# Side-chain substitutions at a minibinder interface with thioredoxin

The binder covers the surface around the active-site loop of a thioredoxin from Cyanobacteriota. Here an exposed tryptophan lies between a hydrophobic stretch of helix and a loop with accessible backbone groups, with charged residues at the margins.

Target sequence: MVLSLNERSFKQEVLEATTPVLVNFWAPWCGICLLINPVLKGFEAEWGETVKIVGINADQTLKLASTYRIATLPTLILFDGGSIIHRIEGFQGRDDLTRELRSLLLTTQKSHSYSQLQPAINS

Starting minibinder, 67 residues: DDRDAERRFAIANRWFFQFRRQRRGGEAARSRLRAFRRRLRRAVREVKDPELREIFEFSLRRFDAFL

Computed backbone of the complex, before any changes:
């Protein structure tokens, strides 16, 4: 089950996290949102050491939804180091979502690997 | 057709979210949502991918529960 957050835990679990956090904004009236939550949990189980995935009920967290300008659902926001890196708004099919999520994971891995790919040239 | 249904449900989610945030607009807003729901149901019947059709049918039932 994807971890579900409220406004009190958002700072601790997202902004102060030591890993990138993919935040899924959903609502109980959004059927598409409900049916993709298990898929996101499966993705977290596979990639959980790279990216943490959490859920937020936008229908119950209006301040957060307003702060991050959530206009449609589902909306996925990738946070890294407390900053927004990417947004996925709406639903354009499972294949498109899967491709975009994998692209984000690859980009995140490259950022960490690239900063460590500066070997001593004189070695 | 399948992409058309996807686009219409994205629009529906946007409208419904705005409707919920503003504490359900008046009868005119409800009437527009009901008309849009009828168009959604028509689009779902034309979806060819059975898994997507099931997802969209479920989403229609969720809208009905909250409308």
């Amino acid at each position: 089950m994807v971890l579900s957050l409220n406004e009190r835990s958002f700072k601790q679990e997202v902004l102060e996290a030591t890993t990138p956090v993919l935040v899924n904004f959903w609502a109980p009236w959004c059927g598409i949102c409900l049916l993709i939550n298990p898929v996101l949990k499966g993705f977290e189980a596979e990639w959980g050491e790279t990216v943490k995935i959490v859920g937020i009920n936008a229908d119950q967290t209006l301040k957060l939804a307003s702060t991050y300008r959530i206009a449609t659902l589902p909306t996925l926001i990738l946070f890294d180091g407390g900053s927004i890196i990417h947004r996925i708004e709406g639903f354009q099919g499972r294949d498109d979502l899967t491709r975009e999520l994998r692209s984000l994971l690859l980009t995140t891995q490259k950022s960490h690997s690239y900063s460590q790919l500066q070997p001593a040239i004189n070695s | 057709d399948d992409r058309d249904a996807e686009r219409r449900f994205a629009i529906a989610n946007r409208w419904f979210f705005q409707f919920r945030r503003q504490r359900r607009g008046g009868e005119a807003a409800r009437s527009r949502l009901r008309a849009f729901r009828r168009r959604l149901r028509r689009a779902v019947r034309e979806v060819k991918d059975p898994e997507l059709r099931e997802i969209f049918e479920f989403s229609l039932r969720r809208f009905d529960a909250f409308l």

All structures and outcomes described here are computed predictions, and none has been measured.

The binder lays helices 1 and 3 across this surface. Helix 1 runs from target Ile32 past Thr72 and Leu73 to Asp59, helix 3 follows target Gly31, Leu34 and Leu35, and both meet target Trp29. Each design is made from, and compared with, the best design so far, called the reference.

## Design 1: p.Arg3Lys and p.Phe17Ile

Combining p.Arg3Lys and p.Phe17Ile in helix 1 gives a large predicted loss. Binder Arg3 has no steady target contact, whereas Phe17 nestles among target Trp29, Ala58, Ile70, Ala71 and Leu73. The variant cannot be placed reliably. Branched isoleucine probably fills this hollow less well than a flat ring, though the substitutions are not separated.

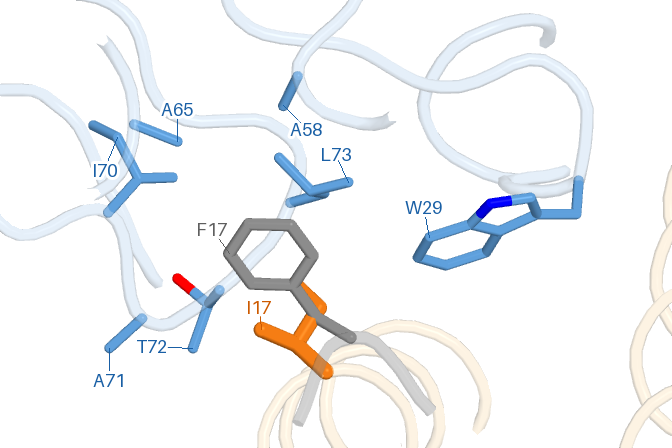
Binder p.Phe17Ile near target Trp29, Ile70 and Leu73, with the old side chain gray, the new one orange and target residues blue. The close-ups each come from a single predicted structure, whose polar contacts are dashed; the text follows the consensus of the predictions, so the two can differ.

## Design 2: p.Glu6Ser and p.Phe16Leu

A predicted loss follows p.Glu6Ser and p.Phe16Leu, both in helix 1. In the reference, binder Glu6 grazes target Phe91, Gln92 and Gly93, and binder Phe16 rests against target Trp29. The new contacts are uncertain, but reduced aromatic packing is a plausible cause.

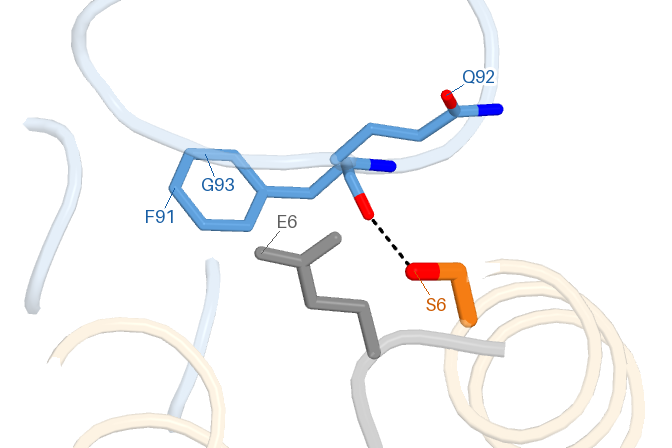
Binder p.Glu6Ser beside target Phe91, Gln92 and Gly93.

## Design 3: p.Glu51Lys and p.Phe56Gln

In helix 3, p.Glu51Lys and p.Phe56Gln produce a predicted loss. Binder Glu51 originally forms a salt bridge with target Arg94, while binder Phe56 covers target Ile32. No dependable arrangement emerges for the variant. Either a positive charge facing arginine or a polar amide facing isoleucine could be responsible.

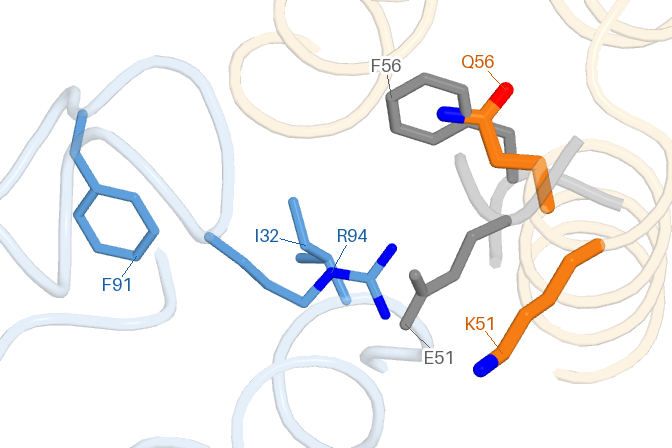
Binder p.Glu51Lys and p.Phe56Gln with target Ile32, Phe91 and Arg94.

## Design 4: p.Phe63Ile and p.Phe66Thr

The pair p.Phe63Ile and p.Phe66Thr brings a large predicted loss. Both original rings, at the end of helix 3, lie against target Trp29, and binder Phe66 also meets target Pro28. The variant's position is unresolved; its smaller side chains presumably leave the tryptophan less enclosed.

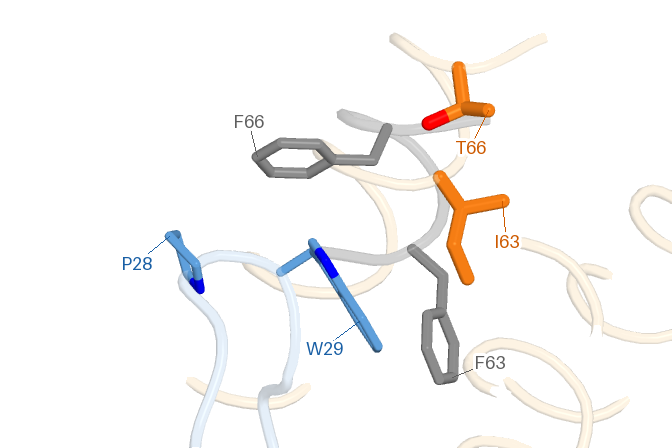
Binder p.Phe63Ile and p.Phe66Thr next to target Pro28 and Trp29.

## Design 5: p.Leu52Phe and p.Arg62Tyr

With p.Leu52Phe and p.Arg62Tyr in helix 3, the result is a predicted loss. Binder Leu52 only brushes target Phe91. Binder Arg62 hydrogen-bonds to the backbone of target Pro28 and lies along Trp29, Gly31 and Leu34. Either new ring may fit poorly, but there is no trustworthy geometry to show which.

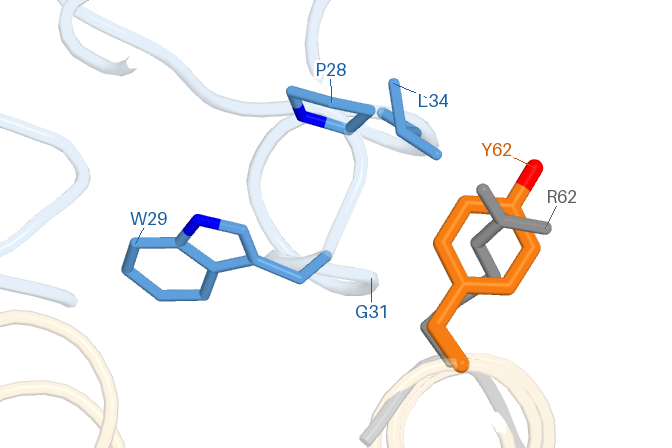
Binder p.Arg62Tyr, overlaid on the reference pose, with target Pro28, Trp29, Gly31 and Leu34.

## Design 6: p.Arg21His and p.Asp49Glu

Together, p.Arg21His and p.Asp49Glu yield a predicted gain, and both enter the reference. In helix 1, binder His21 keeps arginine's packing against target Leu62 and adds a hydrogen bond to target Asp59. Binder loop residue 49, previously without steady contact, now forms a salt bridge with target Arg94, probably because glutamate reaches farther. Either change may contribute.

Elsewhere, target Arg94 pairs with binder Glu6 and releases binder Glu51 and Ile55. Binder Glu6 also meets target Leu35, and binder Phe17 exchanges target Ala58 for Thr72.

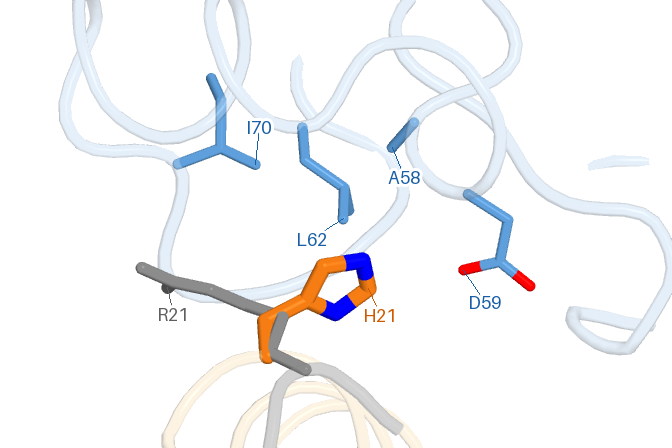
Binder p.Arg21His among target Ala58, Asp59, Leu62 and Ile70.

## Design 7: p.Glu6Tyr and p.Arg62Lys

A predicted gain accompanies p.Glu6Tyr and p.Arg62Lys, and both are carried forward. Binder Tyr6 gives up the salt bridge to target Arg94, keeps contact with Leu35 and Phe91, and extends to Ile32, Gln92 and Gly93. Binder Lys62 lies against target Trp29, as arginine does in the preceding reference, and binder Arg3 gains a salt bridge to target Asp96. Tyrosine's broader packing is a likely explanation, though it is not isolated.

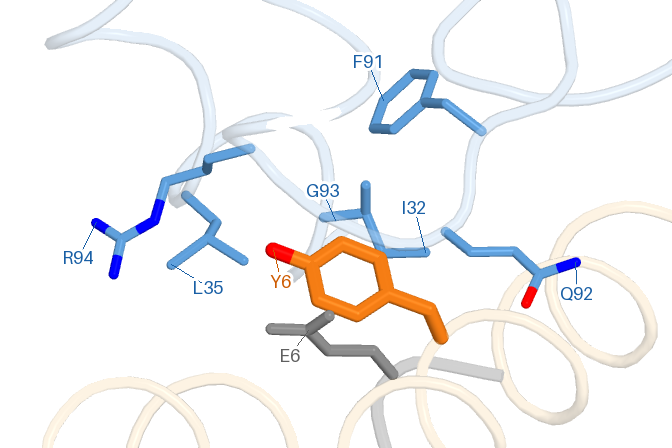
Binder p.Glu6Tyr with target Ile32, Leu35 and Phe91 through Arg94.

## Design 8: p.Arg14Asn and p.Phe58Ile

Introducing p.Arg14Asn and p.Phe58Ile causes a large predicted loss. Binder Arg14, in helix 1, packs against target Thr72 and shares a backbone hydrogen bond with it; asparagine merely skims Ala71 and Thr72. In helix 3, binder residue 58 goes from packing against target Leu34 to scarcely reaching it. The salt bridge to target Asp96 also disappears. These changes apparently outweigh a new hydrogen bond from binder Tyr6 to the backbone of target Phe91.

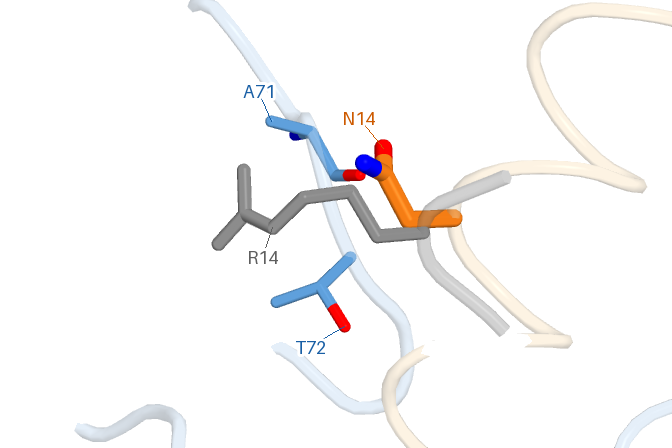
Binder p.Arg14Asn beside target Ala71 and Thr72.

## Design 9: p.Arg14Trp and p.Phe16Trp

The substitutions p.Arg14Trp and p.Phe16Trp lead to a large predicted loss. In the reference, binder Arg14 engages target Thr72 and binder Phe16 meets target Trp29. The variant finds no well-defined placement, perhaps because one or both bulky indoles crowd helix 1.

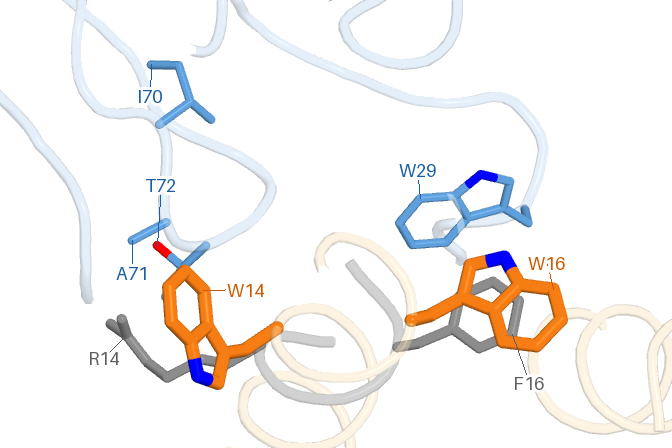
Binder p.Arg14Trp and p.Phe16Trp with target Trp29, Ile70, Ala71 and Thr72.

## Design 10: p.Glu51Asp and p.Ile55Gln

For p.Glu51Asp with p.Ile55Gln, the outcome is a predicted loss. Binder Asp51 turns a marginal contact with target Arg94 into a salt bridge. Binder Gln55 retains isoleucine's contacts with target Gly31 and Leu35 and adds Leu34. Meanwhile binder Phe58 gains target Trp29, and binder Tyr6 loses target Leu35. The contacts do not readily explain the result, although burying a polar amide against leucines may be costly.

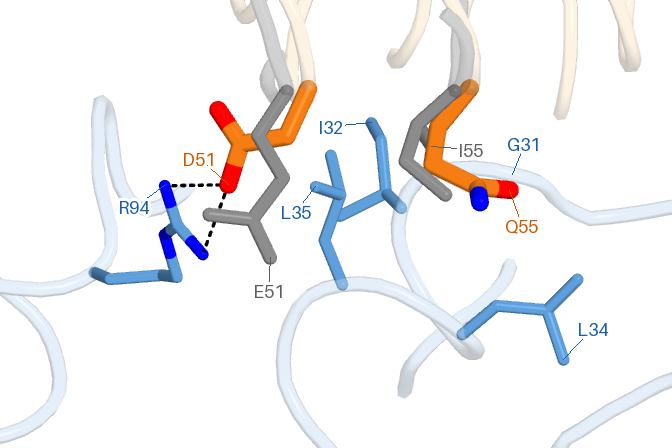
Binder p.Glu51Asp and p.Ile55Gln near target Gly31, Leu34, Leu35 and Arg94.

## Design 11: p.Phe58Met and p.Ser59Thr

In helix 3, p.Phe58Met and p.Ser59Thr give a predicted gain and join the reference. Binder Met58 only brushes target Pro28, Gly31 and Leu34, where phenylalanine packs against Leu34. The hydrogen bond from binder residue 59 moves from the backbone of target Trp29 to that of Gly31. Farther away, binder Tyr6 gains hydrogen bonds to the backbone of target Phe91 and Gly93, while binder Arg3 loses target Asp96. The benefit may come from a subtle reseating of the binder.

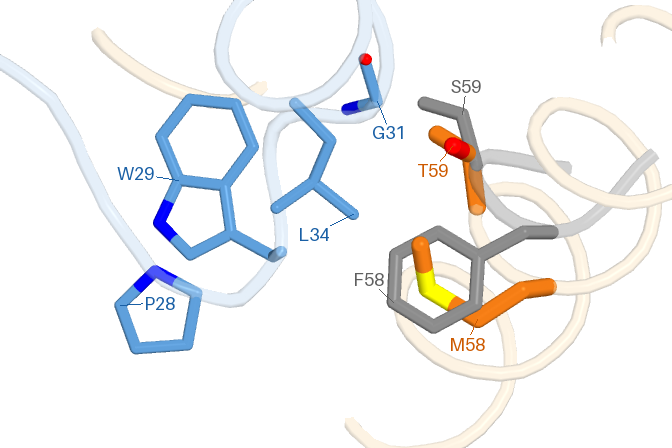
Binder p.Phe58Met and p.Ser59Thr with target Pro28, Trp29, Gly31 and Leu34.

## Design 12: p.Phe9Leu and p.Asn13Ala

A large predicted loss results from p.Phe9Leu and p.Asn13Ala in helix 1. In the reference, binder Phe9 hardly reaches target Ile32, but binder Asn13 lies against target Trp29 and hydrogen-bonds to the backbone of Leu73. The variant's contacts are unresolved. Alanine's side chain cannot hydrogen-bond, making position 13 the likelier cause.

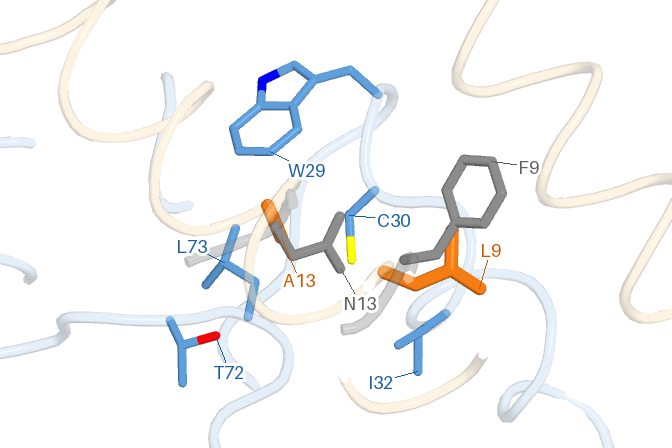
Binder p.Phe9Leu and p.Asn13Ala near target Trp29, Ile32 and Leu73.

## Design 13: p.Asn13Ala and p.Glu27Ser

Pairing p.Asn13Ala with p.Glu27Ser gives a large predicted loss. Binder Ala13 lacks asparagine's hydrogen bond and only grazes target Trp29, Thr72 and Leu73. Binder Phe17 also loses target Thr72, and binder Phe56 loses target Leu35. Binder residue 27, in helix 2, has no steady target contact in either form, which suggests that the missing amide loosens the surrounding interface.

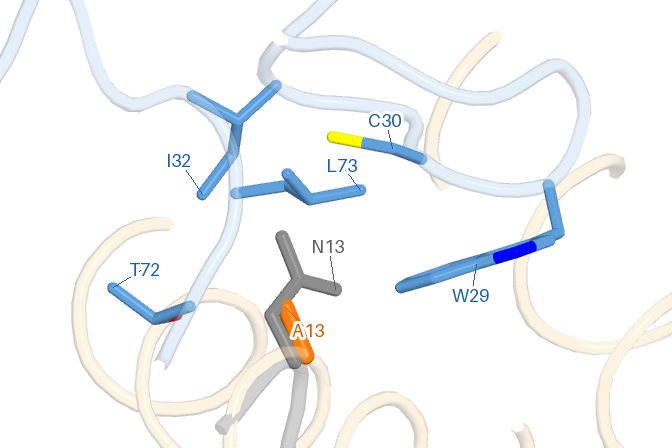
Binder p.Asn13Ala with target Trp29, Thr72 and Leu73.

## Design 14: p.His21Asn and p.Arg23Met

The design carrying p.His21Asn and p.Arg23Met shows a large predicted loss. In the reference, binder His21 touches target Ala58 and Leu62 and hydrogen-bonds to Asp59, while binder loop residue Arg23 bonds to the backbone of target Ala65 and Ile70. No reliable complex emerges. Asparagine offers less packing surface and methionine has no side-chain donor, so either could matter.

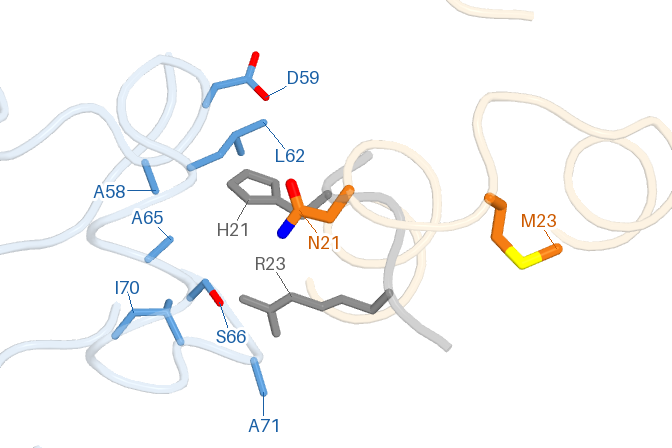
Binder p.His21Asn and p.Arg23Met among target Asp59, Leu62, Ala65 and Ile70.

## Design 15: p.Ala10Val and p.Asp64Glu

With p.Ala10Val and p.Asp64Glu comes a large predicted loss. Binder Ala10, in helix 1, lightly touches target Ile32 and Thr72, whereas binder Asp64, in helix 3, has no consistent target partner. The variant's placement is uncertain, but valine may be too bulky for this close approach.

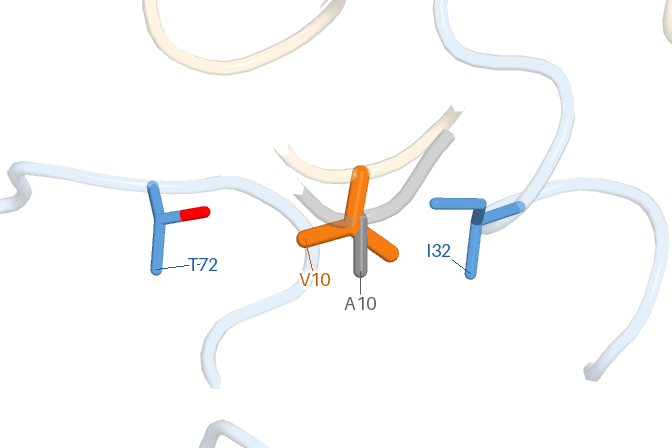
Binder p.Ala10Val beside target Ile32 and Thr72.

## Design 16: p.Tyr6Glu and p.Arg23Met

Combining p.Tyr6Glu and p.Arg23Met produces a large predicted loss. The substitutions remove the ring that covers target Ile32 and Leu35, along with residues that hydrogen-bond to the target backbone at Phe91, Gly93, Ala65 and Ile70. The new contacts cannot be assigned, but both ends of helix 1 plausibly lose support.

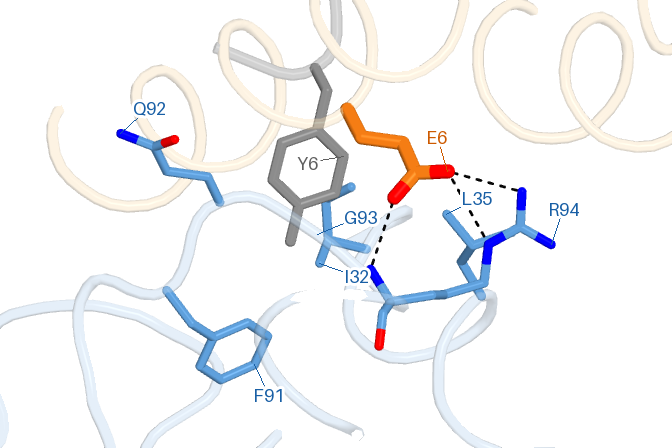
Binder p.Tyr6Glu with target Ile32, Leu35 and Phe91 through Arg94.

## Design 17: p.Ala10Val and p.Arg14Pro

A large predicted loss follows p.Ala10Val and p.Arg14Pro. Both original residues face target Thr72, and the variant has no dependable pose. Proline lacks a backbone amide hydrogen and may distort helix 1, adding to any crowding by valine.

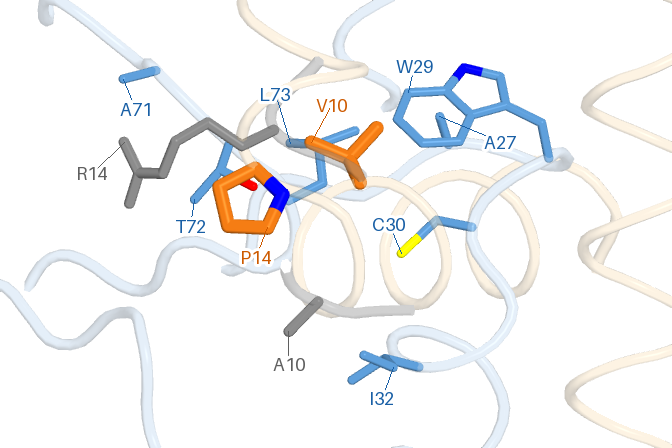
Binder p.Ala10Val and p.Arg14Pro, overlaid on the reference pose, near target Ile32, Ala71, Thr72 and Leu73.

## Design 18: p.Asn13Ala and p.Phe36Val

Together, p.Asn13Ala and p.Phe36Val incur a large predicted loss. The amide that bonds to the backbone of target Leu73 is again removed, and the complex is poorly defined. Binder Phe36, in helix 2, makes no steady target contact, although shrinking it could disturb the binder's own fold.

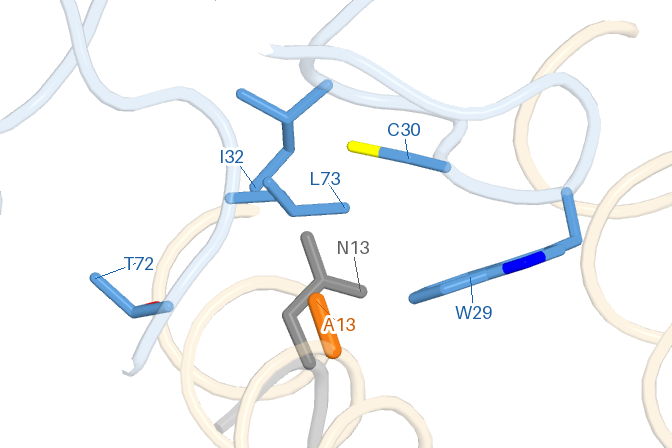
Binder p.Asn13Ala near target Trp29, Cys30 and Leu73.

## Design 19: p.Ala10Val and p.Ala28Glu

The outcome of p.Ala10Val with p.Ala28Glu is a large predicted loss. Binder Ala10 sits close to target Ile32 and Thr72, while binder Ala28, in helix 2, has no regular target contact. The variant cannot be positioned with confidence. Every design containing Val10 fares similarly whatever its companion, which points to limited room there.

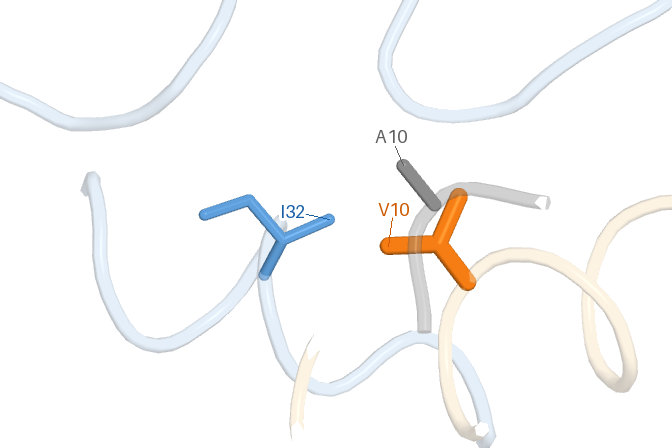
Binder p.Ala10Val next to target Ile32.

## The resulting binder and its interface

Design 11 is the best overall, with a confidently modelled interface and a large predicted gain over the start. It carries p.Glu6Tyr, p.Arg21His, p.Asp49Glu, p.Phe58Met, p.Ser59Thr and p.Arg62Lys.

Its sequence: DDRDAYRRFAIANRWFFQFRHQRRGGEAARSRLRAFRRRLRRAVREVKEPELREIFEMTLRKFDAFL

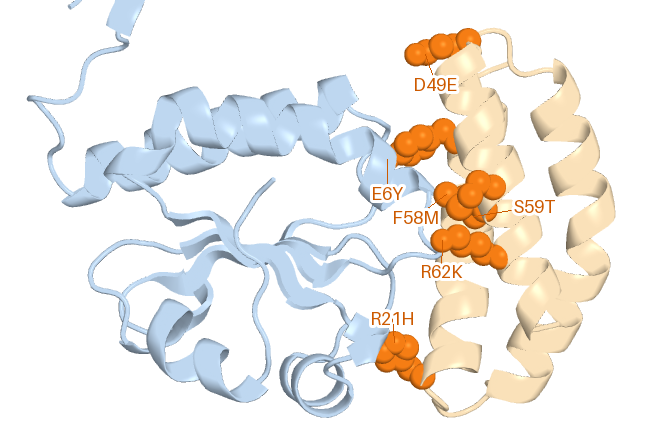
The whole complex, with the target pale blue, the binder pale orange and side chains that differ from the start as orange spheres.

Because the substitutions come in pairs, preferences at single positions remain inferences. The predictions favor aromatic cover for target Trp29, supplied by binder Phe16, Phe17 and Phe63, with flexible Lys62 alongside. Over target Gly31, Ile32 and Leu35 they favor hydrophobic side chains, here binder Leu52, Ile55 and Phe56, together with a tyrosine at position 6 that also reaches the backbone of target Phe91 and Gly93.

The favored polar contacts link binder Asn13 to the backbone of target Leu73, binder Thr59 to that of target Gly31, and binder Arg23 to that of target Ala65 and Ile70, while binder Arg14 lies against target Thr72. At the margins, binder Arg20 and His21 complement target Asp59, and binder Glu49 and Glu51 complement target Arg94.

The predictions disfavor shrinking the rings around target Trp29, removing the amide at binder position 13, enlarging Ala10 to valine, or replacing Arg14 with asparagine, tryptophan or proline. They also weigh against methionine at binder position 23, glutamine at 55 or 56, and a positive charge facing target Arg94.